# Designing a minibinder for a SnoaL-like domain protein from Crateriforma conspicua

Target sequence: MNEAEVKATVDRFIDAWNAKDLASFAECFVEDGDFVNVVAQKAEGSDAIAKMHKHAFETVQSKSTLSLERLDIRELSDRLAGVDFWWKVVGSVSPEGEPMPERTGLIYFVIDSDEGKIVSGRNADYSEKRY

Starting binder: MDAVERLLREALPAFSDEQIREIRDLALRVGGDVSEEKWRLWFLFFRDMQMPVDEIEYYIRKFVKKLKER

Backbone model:
Amino acid sequence: MNEAEVKATVDRFIDAWNAKDLASFAECFVEDGDFVNVVAQKAEGSDAIAKMHKHAFETVQSKSTLSLERLDIRELSDRLAGVDFWWKVVGSVSPEGEPMPERTGLIYFVIDSDEGKIVSGRNADYSEKRY
Amino acid sequence: MDAVERLLREALPAFSDEQIREIRDLALRVGGDVSEEKWRLWFLFFRDMQMPVDEIEYYIRKFVKKLKER
Repeated sequence: MNEAEVKATVDRFIDAWNAKDLASFAECFVEDGDFVNVVAQKAEGSDAIAKMHKHAFETVQSKSTLSLERLDIRELSDRLAGVDFWWKVVGSVSPEGEPMPERTGLIYFVIDSDEGKIVSGRNADYSEKRY
Repeated sequence: MDAVERLLREALPAFSDEQIREIRDLALRVGGDVSEEKWRLWFLFFRDMQMPVDEIEYYIRKFVKKLKER
């Protein structure tokens, strides 16, 4: 497992999310990848994963910033890594245009370090104070 | 099925029937003057923020209060 490529894959995910660019976001995932969000909705396929985020990128998250708080990498095989990605989002806005409090959470990624792409993601929100 | 419940189920399909009814009952109790279009906008926002039920209920009360102050 190539740890430098795992870190680069995570960086591309952060950059694509912050660009709000659906094509770049989809390219972070293998074609048959999947993602489960914090409300247990599942997207199957890289295009579906990007589509799942489209409305949020256009509205509530259009001016927000995703950052990495902590990254733990575990080798699963010669090419696969399990990754704990602790994230923070600041600058989300309500439909009325008011600033929202920061949010934090955890995505568990399975990353293929040979391809430099995400195979699977599982998001959980663990913010203790949201409001 | 009333419009509020329909919009909730469309926006938050992973929520249980009990969770949907709890949110719906609050929405109807406090938001009698809120339009269907505004409920749709707010419920999509709650989905996009991936809020749990208690946070959704907090923001329903907050948004309704702000509407009444305008």

All structures here were computed, and every effect on binding is a prediction drawn from the modelled interface, not a measurement.

## Helices 3 and 4 and the loops beside them

Step 1 combined R21Q, L41E, P52D and D54E, giving predicted binding on par with the parent sequence, which was retained. In helix 3, E41 still touched target P95 but brought its charge near target E96. D52 reached target R130, E54 leaned against target Y131 without the old hydrogen bond, and Q21 stayed clear of the interface. Small gains and losses may have cancelled.

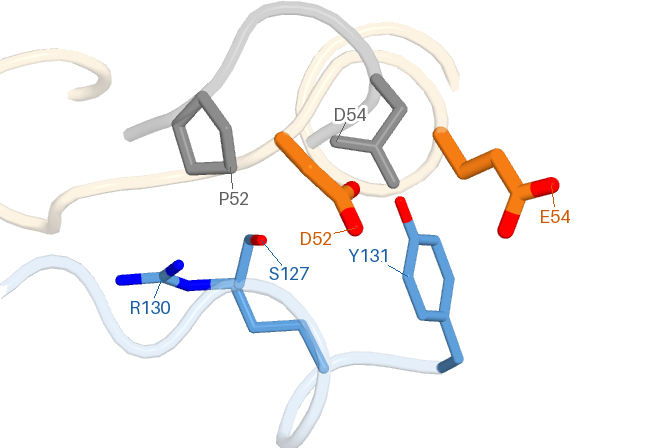
D54E and P52D near target S127, R130 and Y131, with old side chains gray, new ones orange and target residues blue. These views use one predicted model apiece and draw its polar contacts as dashes; the discussion ignores those that don't recur across predictions.

Step 2 tried Q50L, P52Q, E55F and Y58M, which the model estimated to diminish binding greatly. The variant could not be placed reliably on the target. Loop residue Q50 had hydrogen-bonded to the backbone of target V38, and E55 in helix 4 had formed a salt bridge with target R103. Leucine and phenylalanine side chains can do neither, a plausible but untested explanation.

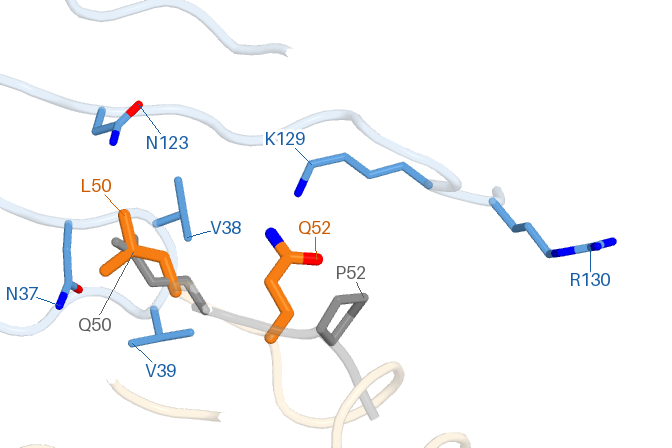
Q50L and P52Q near target N37, V38, V39 and R130.

In step 3, with K38A, F45Y, R47S and D48Y in helix 3, the computed verdict was severe impairment, and the binding geometry was uncertain. The substitutions removed the lysine that paired with target E96 and replaced both residues that had hydrogen-bonded to target H55. They also added a hydroxyl beside target V60, P95 and M100. Any of these could have mattered.

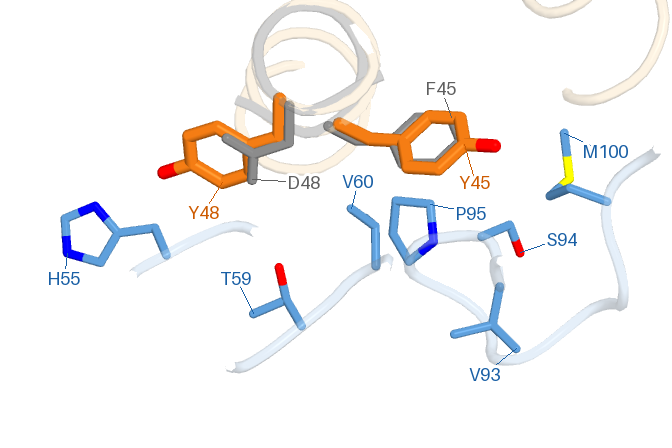
F45Y and D48Y near target H55, T59, V60 and P95.

Step 4 introduced P13F, Q50Y, E55D and Y59R, sharply lowering predicted binding and leaving no dependable arrangement. Tyrosine may have been too bulky for Q50's place beside target N37 and V38, and aspartate too short to reach target R103. Arginine also replaced an aromatic ring that had rested against hydrophobic target M100.

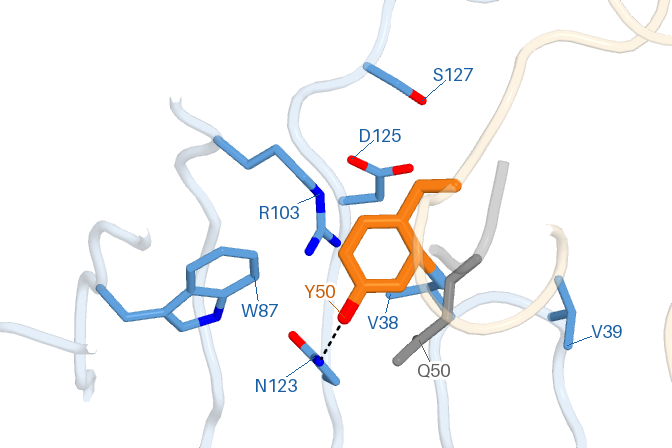
Q50Y near target V38, V39, R103 and N123.

For F45W, M49K, D54T and E55P in step 5, the expected effect on affinity was strongly detrimental. No trustworthy complex emerged. M49 had nestled between target V60, M100 and R103, probably a poor place for a positive charge. Proline at 55 also removed the salt bridge partner of target R103 and may have distorted helix 4.

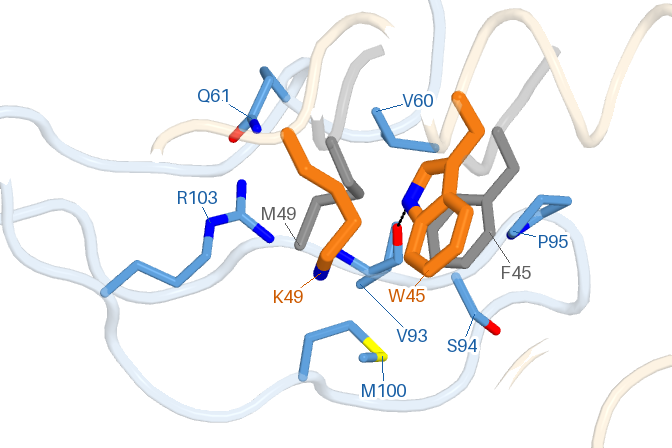
F45W and M49K near target V60, P95, M100 and R103.

## Around the target's P95 loop

Step 6 made a single substitution, F45R, and the predicted outcome was a steep decline. F45 had lain against target V60, S94, P95 and M100, whereas the arginine variant found no convincing position on the target. A long, charged side chain presumably fitted badly against this largely nonpolar patch.

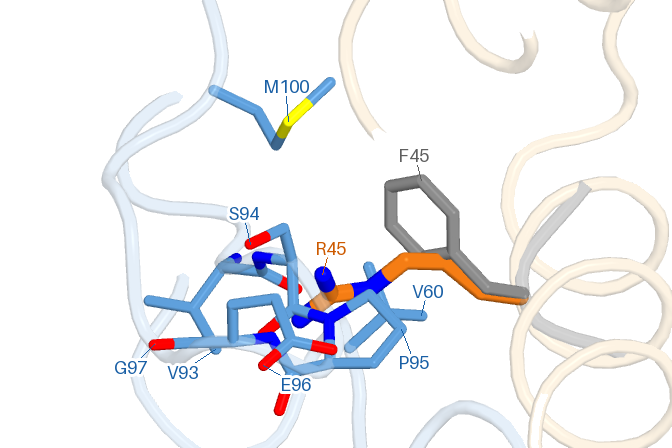
F45R, laid onto the earlier design's pose, near target V60, S94, P95 and M100.

The R70A variant of step 7 was expected to bind about as well as the parent sequence and was not adopted. The binder's last residue had only grazed target E96, so alanine had little to lose.

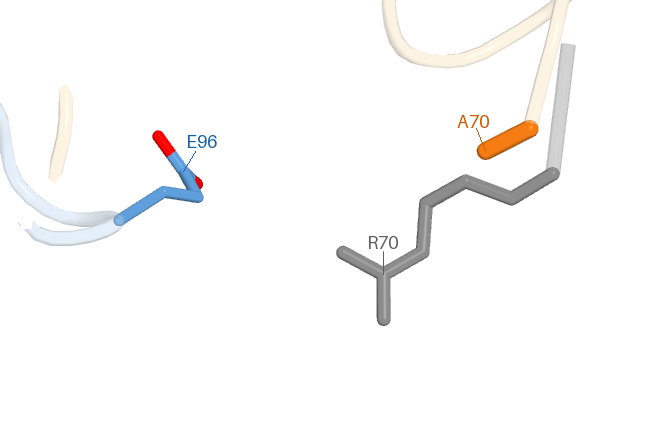
R70A near target E96.

## The target's V39 loop, H55 helix and C-terminal end

In step 8, the model estimated that A14G boosted binding, and this variant became the parent sequence. A14, in a binder loop, had rested against target A40, while glycine only brushed target V39, A40 and Q41. However, binder L12 now met target V39, and Q50 gained a hydrogen bond to target N123. Losing the methyl group may have let the loop settle more closely.

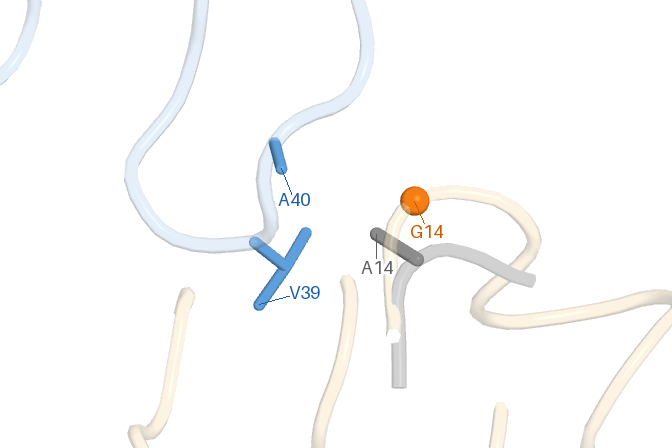
A14G near target V39 and A40.

With D48Q in step 9, the computed verdict was major impairment. Aspartate had hydrogen-bonded to target H55, whereas glutamine touched target A56 and V60 without that bond. Binder L12 also lost target V39, and Q50 lost its bond to the target V38 backbone. The short carboxylate apparently helped hold the wider interface in register.

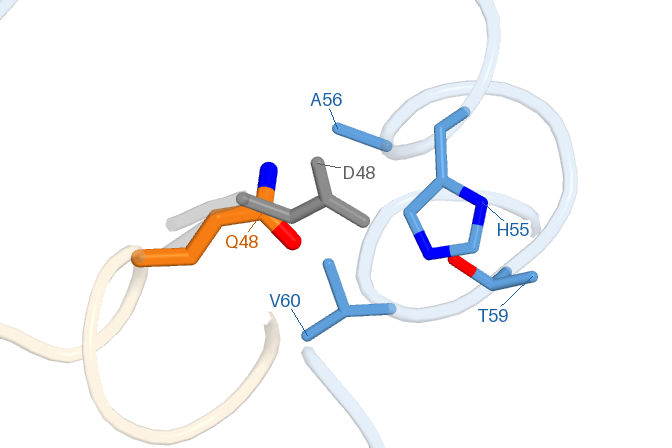
D48Q near target H55, A56, T59 and V60.

Step 10 introduced F15H, L44F, Q50M and Y58H, greatly lowering predicted binding. H15 gave up phenylalanine's contact with target V39, and F44 lost leucine's contact with target H55. M50 stayed beside target N37 and V38 but lacked glutamine's hydrogen bonds, while H58 still met target Y131. A new salt bridge from E55 to target R130 evidently did not compensate.

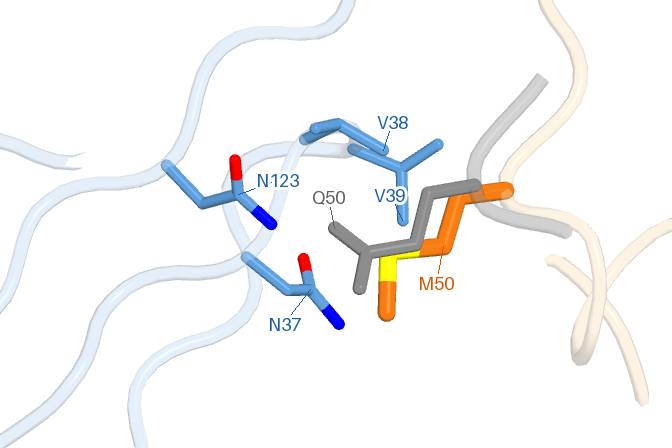
Q50M near target N37, V38, V39 and N123.

For P52D alone, in step 11, the expected effect on affinity was detrimental. Proline had sat lightly against target R103 and D125. Aspartate gained a salt bridge with target K129 and a hydrogen bond to target Y131, but binder L12 lost target V39. The new bonds may have shifted the binder, although the contacts did not settle the cause, and P52D had been tolerated within step 1's combination.

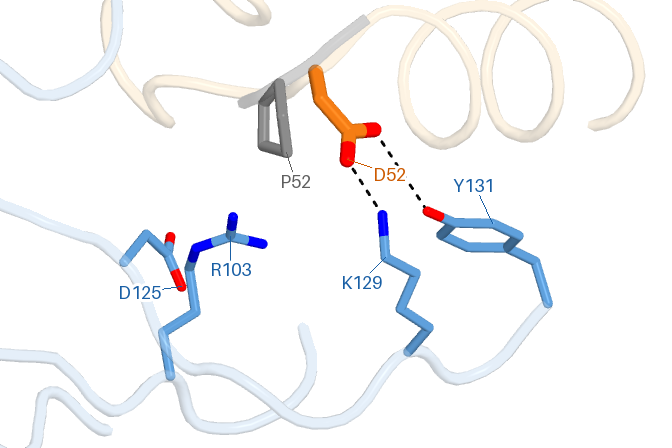
P52D near target R103, D125, K129 and Y131.

Step 12 changed the binder by E18R, L44E, R47Y and F63W, and the predicted outcome was an improvement, so all four were carried forward. R47 had only skimmed the target, but Y47 lay against target V39 and Q41 and hydrogen-bonded to the latter. W63 covered target S94 as well as P95. R18 and E44 made no lasting contact, and Q50 lost its bond to target N123. The aromatic rings were the likeliest contributors, though neither was tested alone.

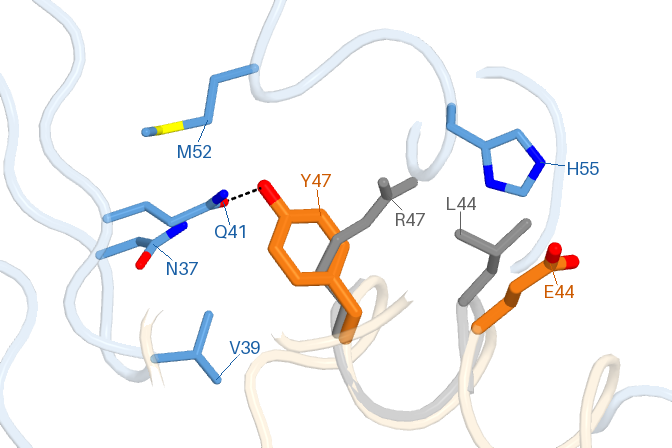
R47Y and L44E near target V39, Q41 and H55.

## The hydrophobic patches at target M100 and V39

The M49Q variant of step 13 was expected to bind far more weakly than the parent sequence. Glutamine kept the backbone hydrogen bond to target R103 and added a bond to target Q61, but lost methionine's contacts with target S92 and M100. Binder L12 also left target V39. Polar bonds seemed a poor substitute for a flexible hydrophobic side chain here.

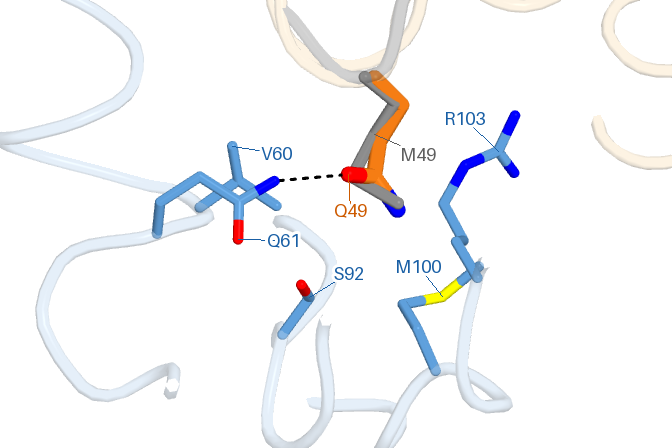
M49Q near target V60, Q61, M100 and R103.

In step 14, the model estimated that F15A diminished binding. Phenylalanine had covered target V39, which alanine could scarcely reach, and nearby L12 lost that contact too. The two binder residues probably worked together as a small hydrophobic cluster.

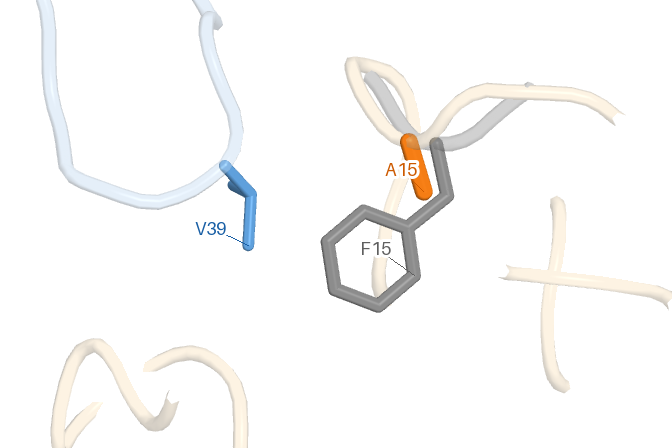
F15A near target V39.

With F45G in step 15, the computed verdict was improvement, making this the parent sequence. Glycine gave up the ring's contacts with target V60, S94 and M100 and kept only a faint touch on P95. Meanwhile, binder L41 settled against target P95 and E96, and W42 hydrogen-bonded to E96, although D48 and M49 shed some contacts. Removing bulk may have let helix 3 approach the target loop more closely. That would fit the poor predictions for arginine and for the combinations containing tyrosine or tryptophan at 45.

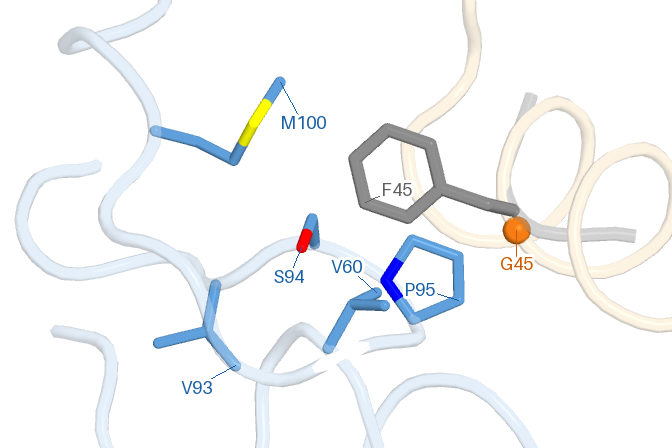
F45G near target V60, S94, P95 and M100.

Introducing F15Y in step 16 lowered predicted binding. Tyrosine still met target V39, and the P13 backbone gained a hydrogen bond to target Q41. However, binder L12 and Y47 both lost target V39, and Y47 lost a hydrogen bond to target N37. The extra hydroxyl may have disturbed the cluster.

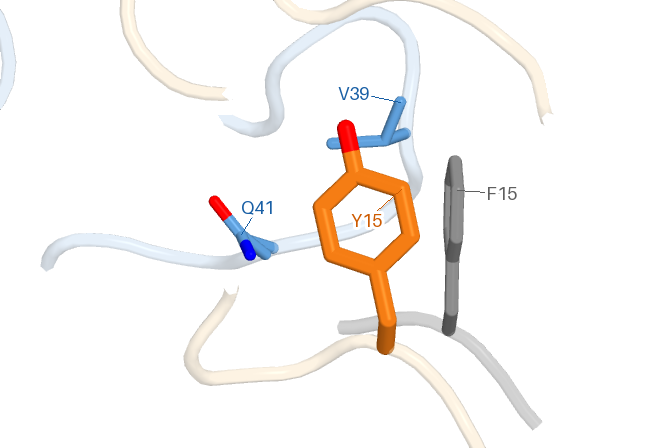
F15Y near target V39 and Q41.

## Helix 2 and positions across the binding face

For D25R in step 17, the expected effect on affinity was detrimental. Neither side chain at this helix 2 position made lasting contact with the target. Binder L12 lost target V39, and D48 lost a bond to the target A56 backbone, but the contacts did not reveal why a distant charge reversal would do this.

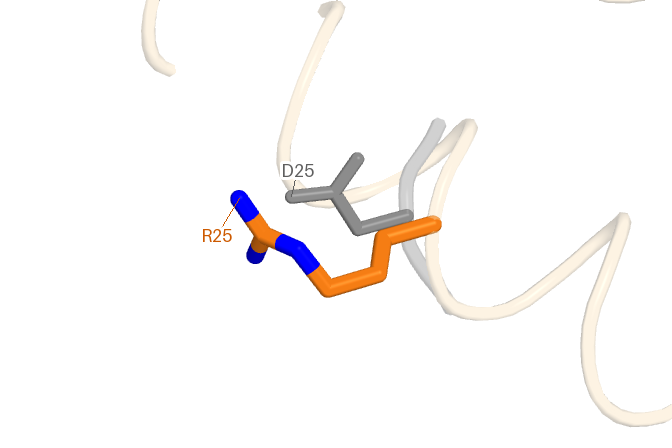
D25R, with no target residue close enough to be drawn.

Step 18 brought together G14A, L41E, D54E and W63F, and the predicted outcome was a large decline, with no reliable placement. It undid A14G and shrank the ring that had spanned target S94, P95 and M100. L41E and D54E had been tolerated in step 1, but L41 now lay directly against target E96, where a negative charge may have cost more.

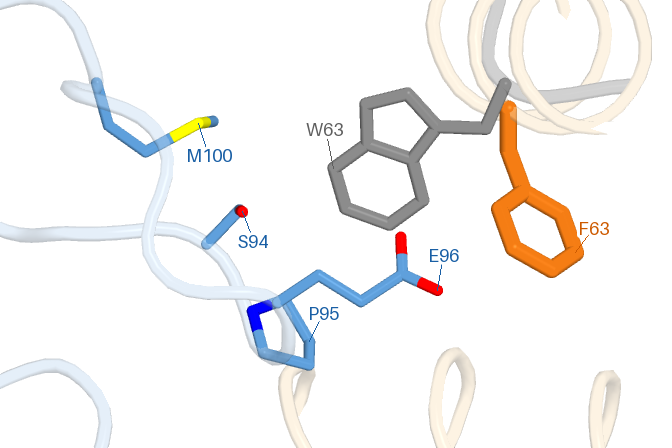
W63F, laid onto the earlier design's pose, near target S94, P95, E96 and M100.

The step 19 variant, with D48S, Q50E, E55R and K66A, was expected to bind more weakly than the parent sequence. S48 kept a hydrogen bond to target H55 but lost the one to the A56 backbone, while E50 preserved glutamine's contacts. R55 traded salt bridges with target R103 and R130 for one with D125 and put its charge near R103. A66 abandoned the salt bridge with target E98. The lost charge pairing was a plausible cause.

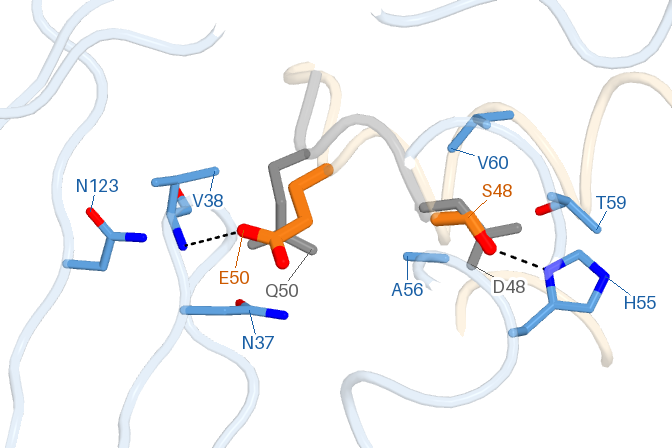
Q50E and D48S near target N37, V38, H55 and A56.

## What the target wants

The best design came from step 15 and carried A14G, E18R, L44E, F45G, R47Y and F63W. It had a confidently modelled interface and far better predicted binding than the starting binder.

Final binder: MDAVERLLREALPGFSDRQIREIRDLALRVGGDVSEEKWRLWFEGFYDMQMPVDEIEYYIRKWVKKLKER

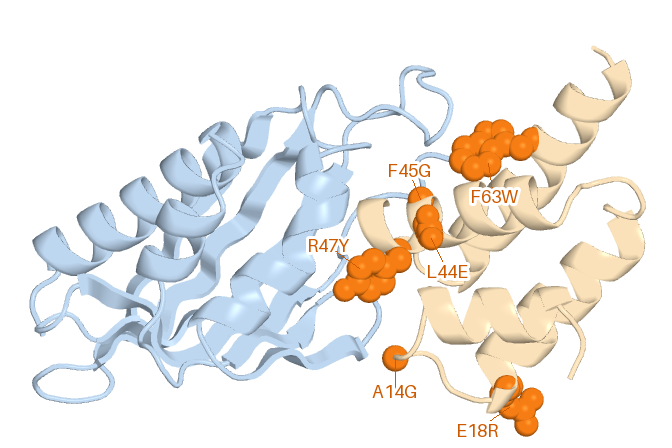
The whole final complex, with the target pale blue, the binder pale orange and side chains that differ from the start as orange spheres.

The predictions favored hydrophobic cover for target V39 from binder L12, F15 and Y47, with phenylalanine preferred to alanine or tyrosine at 15. They also favored methionine at 49 against target V60 and M100, and a short carboxylate at 48 for target H55. Glycine was preferred at 14 and 45, apparently because it left room for neighbors to engage.

With less direct evidence, they supported L41 and W63 against the target's P95 loop, a hydrogen-bonding side chain at 50 by the target V38 backbone, and matched charges: E55 for target R103 and R130, K38 for target E96, and K66 for target E98.

The predictions argued against arginine, and probably bulk generally, at 45, against glutamine at 48 or 49, and against D25R or P52D alone. Added hydrogen bonds or salt bridges often failed to improve predicted binding when the hydrophobic contacts around target V39 or M100 were disturbed.